# A nanobody against a bacterial YoaB-like protein

The nanobody covers a largely helical surface of a bacterial YoaB-like protein, where alanine and leucine side chains lie among glutamates and other polar residues. Neighbouring loops add charged groups, aromatic rings and backbone available for hydrogen bonding.

Target sequence: MPDFFLFDKGPRPVAPFSHAVESDGWVILTGQMPTDPAAPDAPLPEGITAQTEQVLANLALILGELGLGLDHIVQCRAYLTEFERDYEAFNQAYLAHFEPARLPARTTVGVTALAVGALVEIDCVARRPDL

Starting nanobody: QVQLVETGGGLVQPGGSLRLSCTASGYTGNPLFWNWVRQAPGKGLEWLSGIFPVSGRTYYVDSVKGRFTISRDNAKNTLYLQMNSLQPDDTAVYFCARGPGPRTEDYFQYWGQGTQVTVSS

Backbone model:
């Protein structure tokens, strides 16, 4: 049976979803917006660098509730509303949070819009280490 | 394994200043949010300040705004806290910690051993 998680201290949901679903050591995380979990009504951080950093922090917050971290991520999907403008700066901010020898598999695409006026959203899959 | 080591604590007179440093090692490219936290004698942990290392966005608890300044040197993997106008009630063990974001001290995964700051006449 998969386990469905919604954490009280996690980023506030903006739509109907679980923060994470786990089955057999595979953890599927919902896509994260660059909202501040401690101040969910505050304006988004300005610019792609700050928003990317906040999105990754929100993923790390959810993973932390499960005893995991960003180093357990094996796949990411990134969605940018301003792909051509932001792609290089997005990559620089993203790469700062991963070990170069252990980069997750990744797809990055441009999209028309994201919730809450975000410039970036990232969802991911993590793998819990085997016992 | 990630290790955080604080330095720069000591004895200072009221009104004085200290600069704390926290150096990370064993770290593989995951410095989401750096924090300073303190624990006064007989009290719980108090979150003071945090910084996102890439963007440089900073956060402070109201009681230290204007007196304390957080900063970092990403090339040295080092976090700083400049503490000015110190008063006796700033006496505490000061810890650096790493976690997912501002005001998320319940989720800080890595903690240093702490450095003692004593403010007394």
């Amino acid at each position: 049976m998969p386990d469905f998680f919604l954490f009280d201290k996690g980023p506030r949901p903006v739509a109907p979803f679980s923060h994470a679903v786990e089955s057999d050591g595979w953890v599927i995380l919902t896509g994260q917006m660059p909202t501040d979990p401690a101040a969910p009504d505050a304006p988004l951080p300005e610019g792609i660098t700050a928003q990317t950093e906040q999105v990754l922090a929100n993923l790390a917050l959810i993973l932390g509730e499960l005893g995991l971290g960003l180093d357990h991520i094996v796949q990411c999907r990134a969605y940018l509303t301003e792909f051509e403008r932001d792609y290089e700066a997005f990559n620089q901010a993203y790469l700062a949070h991963f070990e170069p020898a252990r980069l997750p598999a990744r797809t990055t695409v441009g999209v028309t819009a994201l919730a809450v006026g975000a410039l970036v959203e990232i969802d991911c899959v993590a793998r819990r280490p085997d016992l | 394994q990630v290790q955080l080591v604080e330095t720069g604590g000591g004895l200072v007179q009221p009104g004085g200043s200290l600069r704390l440093s926290c150096t990370a090692s064993g770290y593989t490219g995951n410095p989401l949010f750096w924090n300073w936290v303190r624990q006064a004698p007989g009290k719980g942990l108090e979150w003071l300040s945090g910084i996102f290392p890439v963007s440089g966005r900073t956060y402070y608890v109201d009681s230290v705004k204007g007196r304390f300044t957080i900063s970092r040197d990403n090339a040295k993997n080092t976090l700083y806290l400049q503490m000015n106008s110190l008063q006796p009630d700033d006496t505490a063990v000061y810890f650096c910690a790493r976690g997912p974001g501002p005001r998320t001290e319940d989720y800080f995964q890595y903690w240093g051993q702490g450095t003692q700051v004593t403010v007394s006449s």

All structures and binding outcomes here are computed predictions, not measurements. Residues are numbered sequentially along each chain, not by an antibody scheme. Mutations are always in the binder, within its three binding loops, CDR1 to CDR3. Each candidate is compared with the parent sequence, meaning the best design so far.

## Candidate 1

Problem: Would P31→A bind the target better or worse than the parent sequence?

Solution: Better, by prediction, so it is carried forward. In CDR1, P31 has no steady target contact. Alanine rests against target A96 and H97 and forms a backbone-to-backbone hydrogen bond with A96, although binder L32 loses contacts. Unlike proline, alanine has a backbone NH and no constraining ring, which plausibly helps the two loops pair.

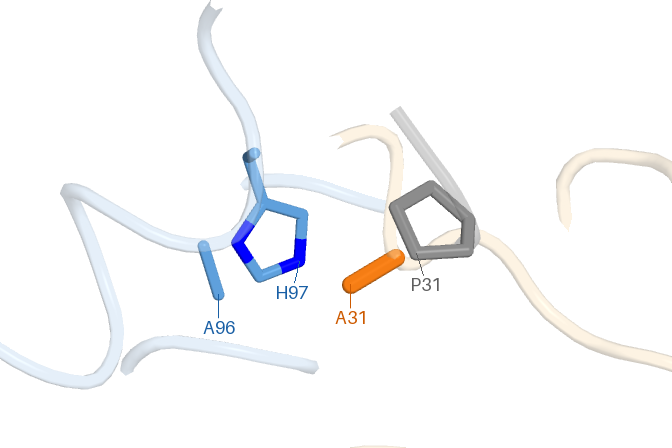
P31→A beside target A96 and H97, with the old side chain grey, the new one orange and target residues blue. In every panel, a dashed line is a polar contact in that particular model; the text goes by what most predictions agree on, which may be fewer bonds.

## Candidate 2

Problem: Is complex formation favoured or disfavoured by N30→G?

Solution: Neither; predicted binding is about the same, and the parent sequence stays. N30 in CDR1 only grazes target A96, while glycine grazes A96, H97 and F98. The asparagine side chain seems to contribute little here.

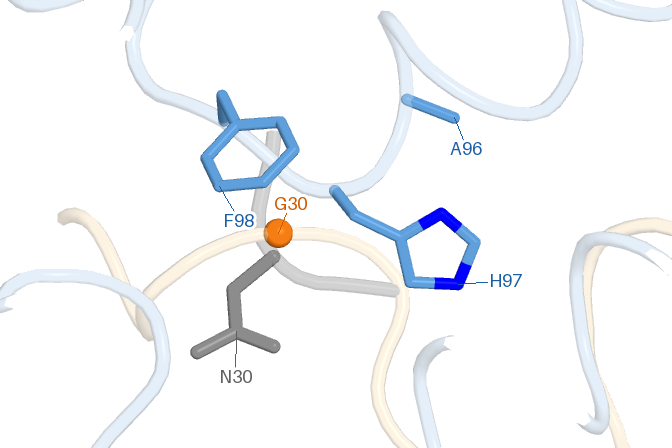
N30→G with target A96, H97 and F98.

## Candidate 3

Problem: Claim: Y107→W makes a better binder than the parent sequence. Agree or disagree?

Solution: Disagree; it is predicted to be about equal, so tyrosine stays. Both CDR3 rings lie against target K9, L61 and E65, but tryptophan lacks tyrosine's hydrogen bond to E65. This suggests that aromatic packing matters more than that bond.

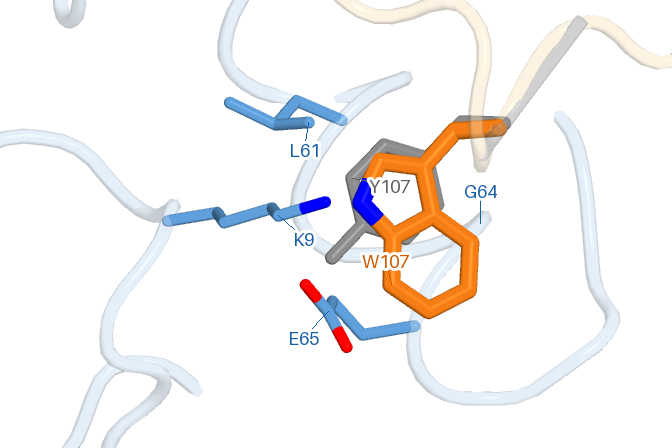
Y107→W with target K9, L61, G64 and E65.

## Candidate 4

Problem: Does P100→R reduce affinity for the target?

Solution: Yes, predicted affinity decreases, and proline is kept. P100 in CDR3 sits against target A60 and L61, which arginine only brushes. The binder shifts, gaining contacts through N30 and L32 but losing packing through A31 and F52. A long, charged side chain probably suits this nonpolar helical patch poorly.

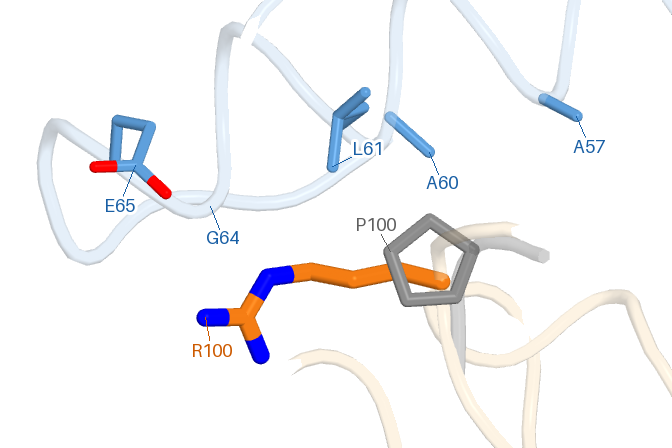
P100→R with target A57, A60, L61, G64 and E65.

## Candidate 5

Problem: Would a candidate with L32→F and D106→Q bind better or worse than the parent sequence?

Solution: Worse, by prediction, so neither is kept. In CDR1, phenylalanine packs against target L70 and H97 where leucine made only glancing contact, but neighbouring binder A31 loses its packing. In CDR3, neutral glutamine gives up the salt bridge from D106 to target K9. Either loss could be responsible.

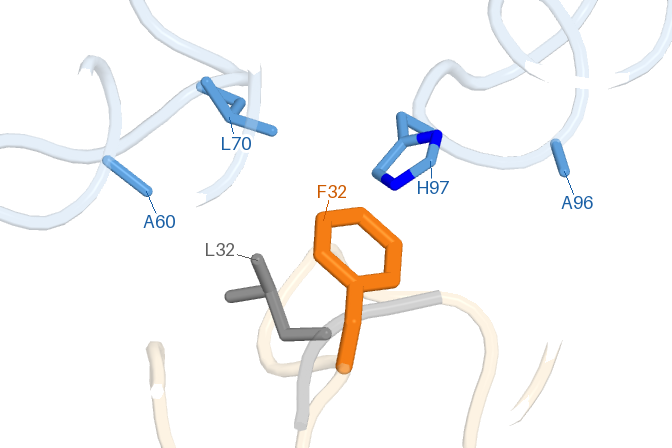
L32→F with target A60, L70, A96 and H97.

## Candidate 6

Problem: Is complex formation favoured or disfavoured by F33→N together with R57→Y?

Solution: Favoured in the model, and both join the parent sequence. CDR1 position 33 has no steady target contact before or after. In CDR2, tyrosine keeps arginine's packing against target P45 and A50 but loses its hydrogen bond to Q54.

The binder shifts, bringing its F52 against target Q54 and its V54 and S55 against target T49, while some packing elsewhere is lost. A flat ring may suit the proline and alanine surface, but neither mutation can be credited alone.

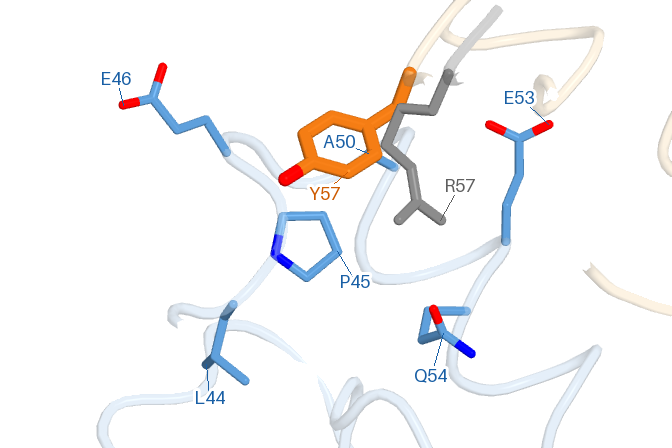
R57→Y with target residues including P45, A50 and Q54.

## Candidate 7

Problem: Claim: A31→P with Y57→R improves on the parent sequence. Agree or disagree?

Solution: Disagree; predicted binding is far worse, and both are dropped. In the parent sequence, A31 hydrogen-bonds to target A96 and Y57 covers target P45 and A50. The candidate cannot be placed reliably, so its contacts are unknown. The result fits the preference for alanine in candidate 1, without isolating position 57.

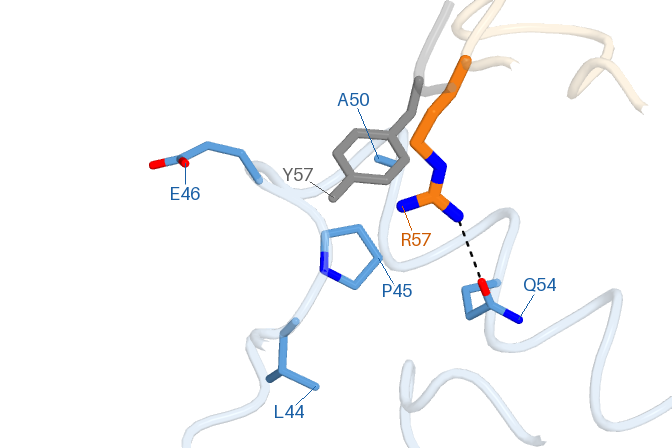
Y57→R with target L44, P45, E46, A50 and Q54.

## Candidate 8

Problem: Does N30→G reduce the affinity of the current parent sequence?

Solution: No, predicted affinity seems steady, and asparagine stays. It lightly touches target A96, and glycine lightly touches A96 and H97. As in candidate 2, this CDR1 side chain appears dispensable.

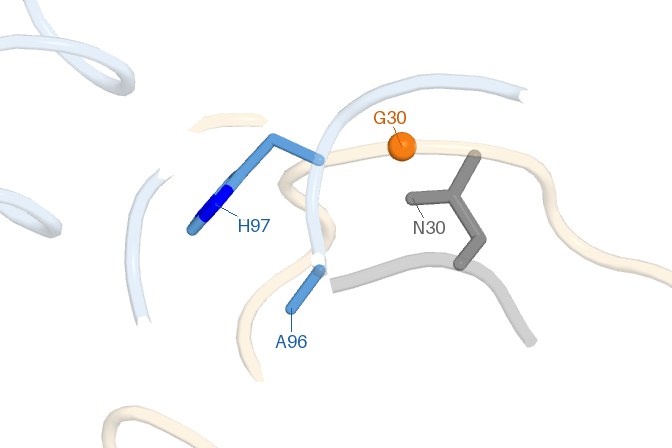
N30→G with target A96 and H97, the old binder laid onto the new pose.

## Candidate 9

Problem: Would P53→F bind better or worse than the parent sequence?

Solution: Worse, as modelled, so proline remains. Either residue in this CDR2 position only skims target E53. The contact changes fall in CDR1: binder N30 finds new partners, while A31 loses its hydrogen bond to target A96 and its packing against A96 and H97. Proline may act indirectly, by holding a loop shape that positions the binder.

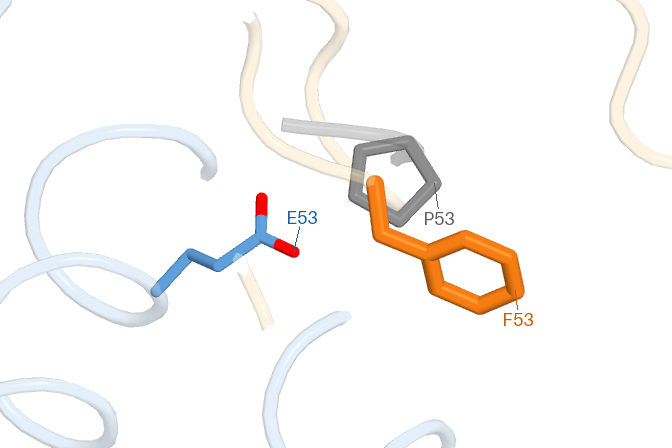
Binder P53→F beside target E53.

## Candidate 10

Problem: Is complex formation favoured or disfavoured by S55→D with Y107→D?

Solution: Strongly disfavoured in the prediction, and neither is kept. In the parent sequence, S55 in CDR2 hydrogen-bonds to target E53, and Y107 in CDR3 packs against target L61, G64 and E65. No reliable arrangement emerges for the candidate. Each aspartate would face a glutamate, so charge repulsion is a likely cause, along with the lost ring, though the two mutations cannot be separated.

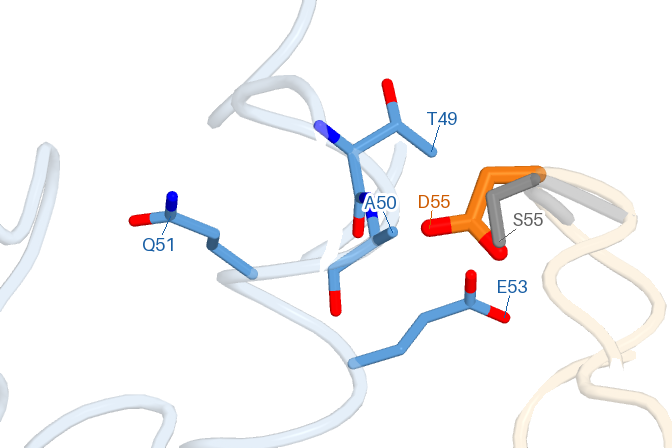
S55→D with target T49, A50, Q51 and E53, the candidate laid onto the earlier design's pose.

## Candidate 11

Problem: Claim: V54→T makes a better binder than the parent sequence. Agree or disagree?

Solution: Disagree; it is predicted to bind far worse, and valine stays. V54 in CDR2 nestles against target T49 and E53, and its backbone hydrogen-bonds to E53. With threonine, the binder sits differently and this position has no steady contact. The two side chains are similar in shape, so the site seems to need a methyl where threonine puts a hydroxyl.

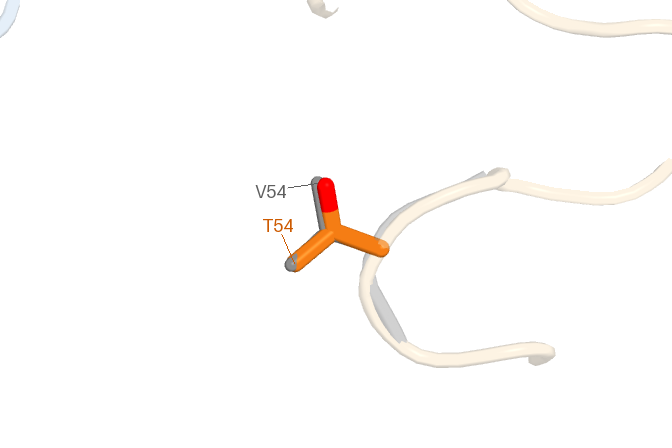
V54→T, the old binder laid onto the new pose, with no target residue close enough to draw.

## Candidate 12

Problem: Does F52→T reduce affinity for the target?

Solution: Yes, predicted affinity falls sharply, so phenylalanine is retained. Its ring, in CDR2, lies across target E53 and Q54, whereas the threonine candidate yields no trustworthy complex. A small polar side chain probably cannot cover the same stretch of helix.

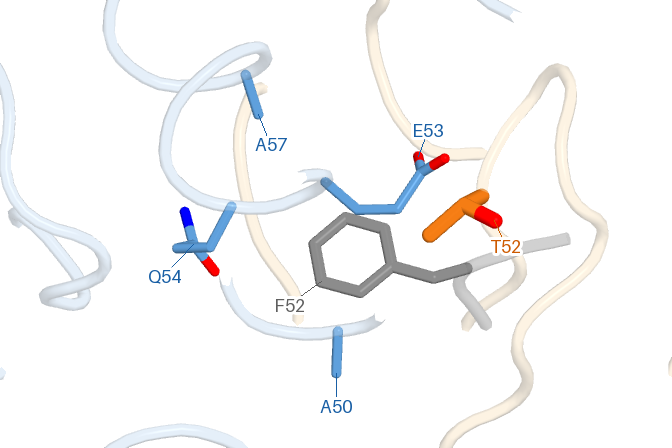
F52→T with target A50, E53, Q54 and A57.

## Candidate 13

Problem: Would R103→K bind better or worse than the parent sequence?

Solution: Far worse, by prediction, and arginine stays. R103 in CDR3 forms a salt bridge with target D36 and leans on A38. Lysine keeps the charge, yet loses the bridge and scarcely reaches A38. Arginine's greater length and broad guanidinium group are probably what this loop requires.

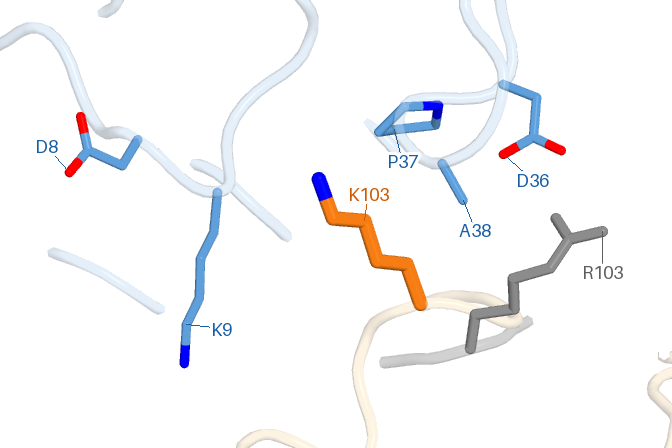
R103→K with target residues including D36, P37 and A38.

## Candidate 14

Problem: Is complex formation favoured or disfavoured by N33→T?

Solution: Favoured in the model, so threonine is carried forward. Neither residue at this CDR1 position touches the target steadily, and the contacts do not explain the gain. An effect on the binder's own loop shape is possible.

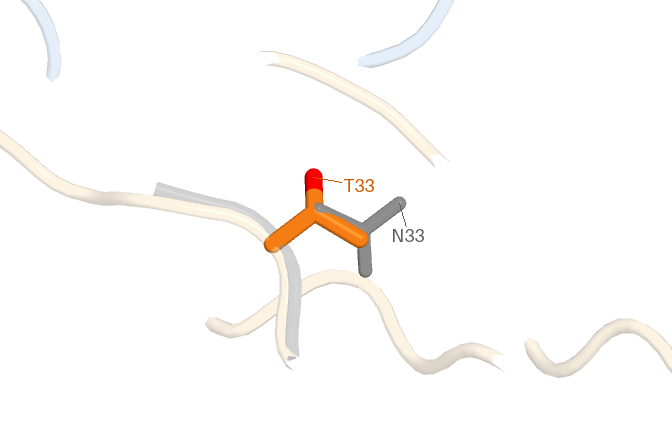
N33→T, with no target residue close enough to draw.

## Candidate 15

Problem: Claim: Y57→W makes a better binder than the parent sequence. Agree or disagree?

Solution: Disagree; predicted binding is far worse, and tyrosine remains. Tryptophan keeps the CDR2 packing against target P45 and A50 and adds E46. However, binder N30 loses its packing against target F98 and its hydrogen bond to the E99 backbone. Since glycine is tolerated at position 30, those losses may signal that the bulkier ring disturbs the wider fit.

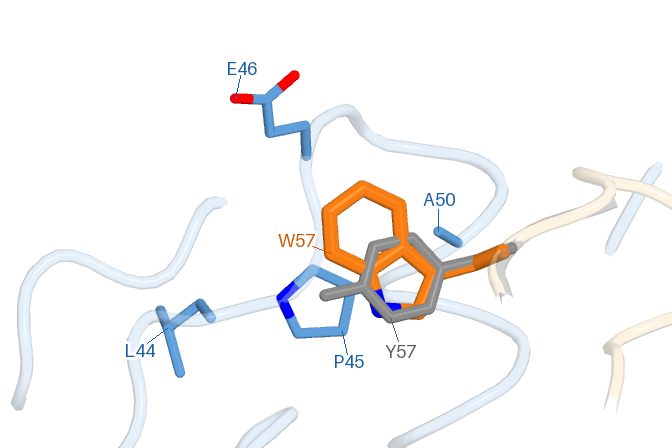
Y57→W with target L44, P45, E46 and A50.

## What this target wants from a binder

The best design is candidate 14, which differs from the start by P31→A, F33→T and R57→Y and is predicted to bind far better.

Final sequence: QVQLVETGGGLVQPGGSLRLSCTASGYTGNALTWNWVRQAPGKGLEWLSGIFPVSGYTYYVDSVKGRFTISRDNAKNTLYLQMNSLQPDDTAVYFCARGPGPRTEDYFQYWGQGTQVTVSS

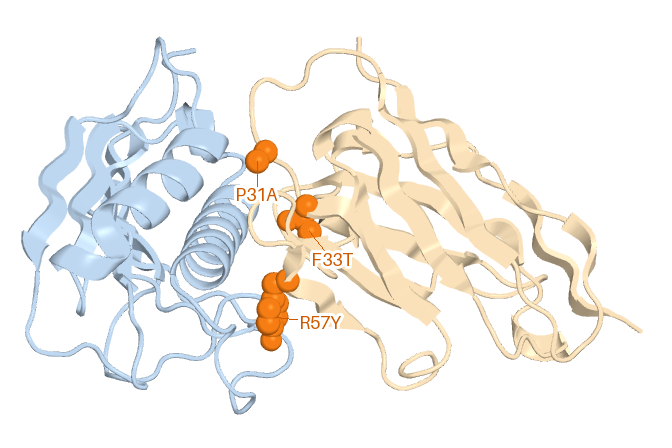
The whole final complex, with the target pale blue, the binder pale orange and side chains that differ from the start as orange spheres.

In CDR1, the predictions favour alanine over proline at 31, where the backbone pairs with target A96. They also prefer threonine to asparagine at 33, away from direct contact, while position 30 accepts asparagine or glycine.

In CDR2, they favour a close fit to the target helix bearing T49, A50, E53 and Q54. The binder supplies an aromatic ring at 52, proline at 53, nonpolar valine at 54 and a small hydrogen-bonding serine at 55. Tyrosine at 57 covers target P45 and A50, though its advantage over arginine is never tested alone.

In CDR3, they favour compact proline at 100 against target A60, arginine at 103 for target D36, and tyrosine or tryptophan at 107 over target L61 and E65. An acidic residue at 106, facing target K9, is probably worth keeping.

The predictions disfavour extra bulk as tried at binder positions 53, 57 and 100 and, on evidence from paired mutations, acidic residues facing the target's glutamates. Even the conservative V54→T and R103→K carry large predicted costs, so matching shape or charge alone is not enough.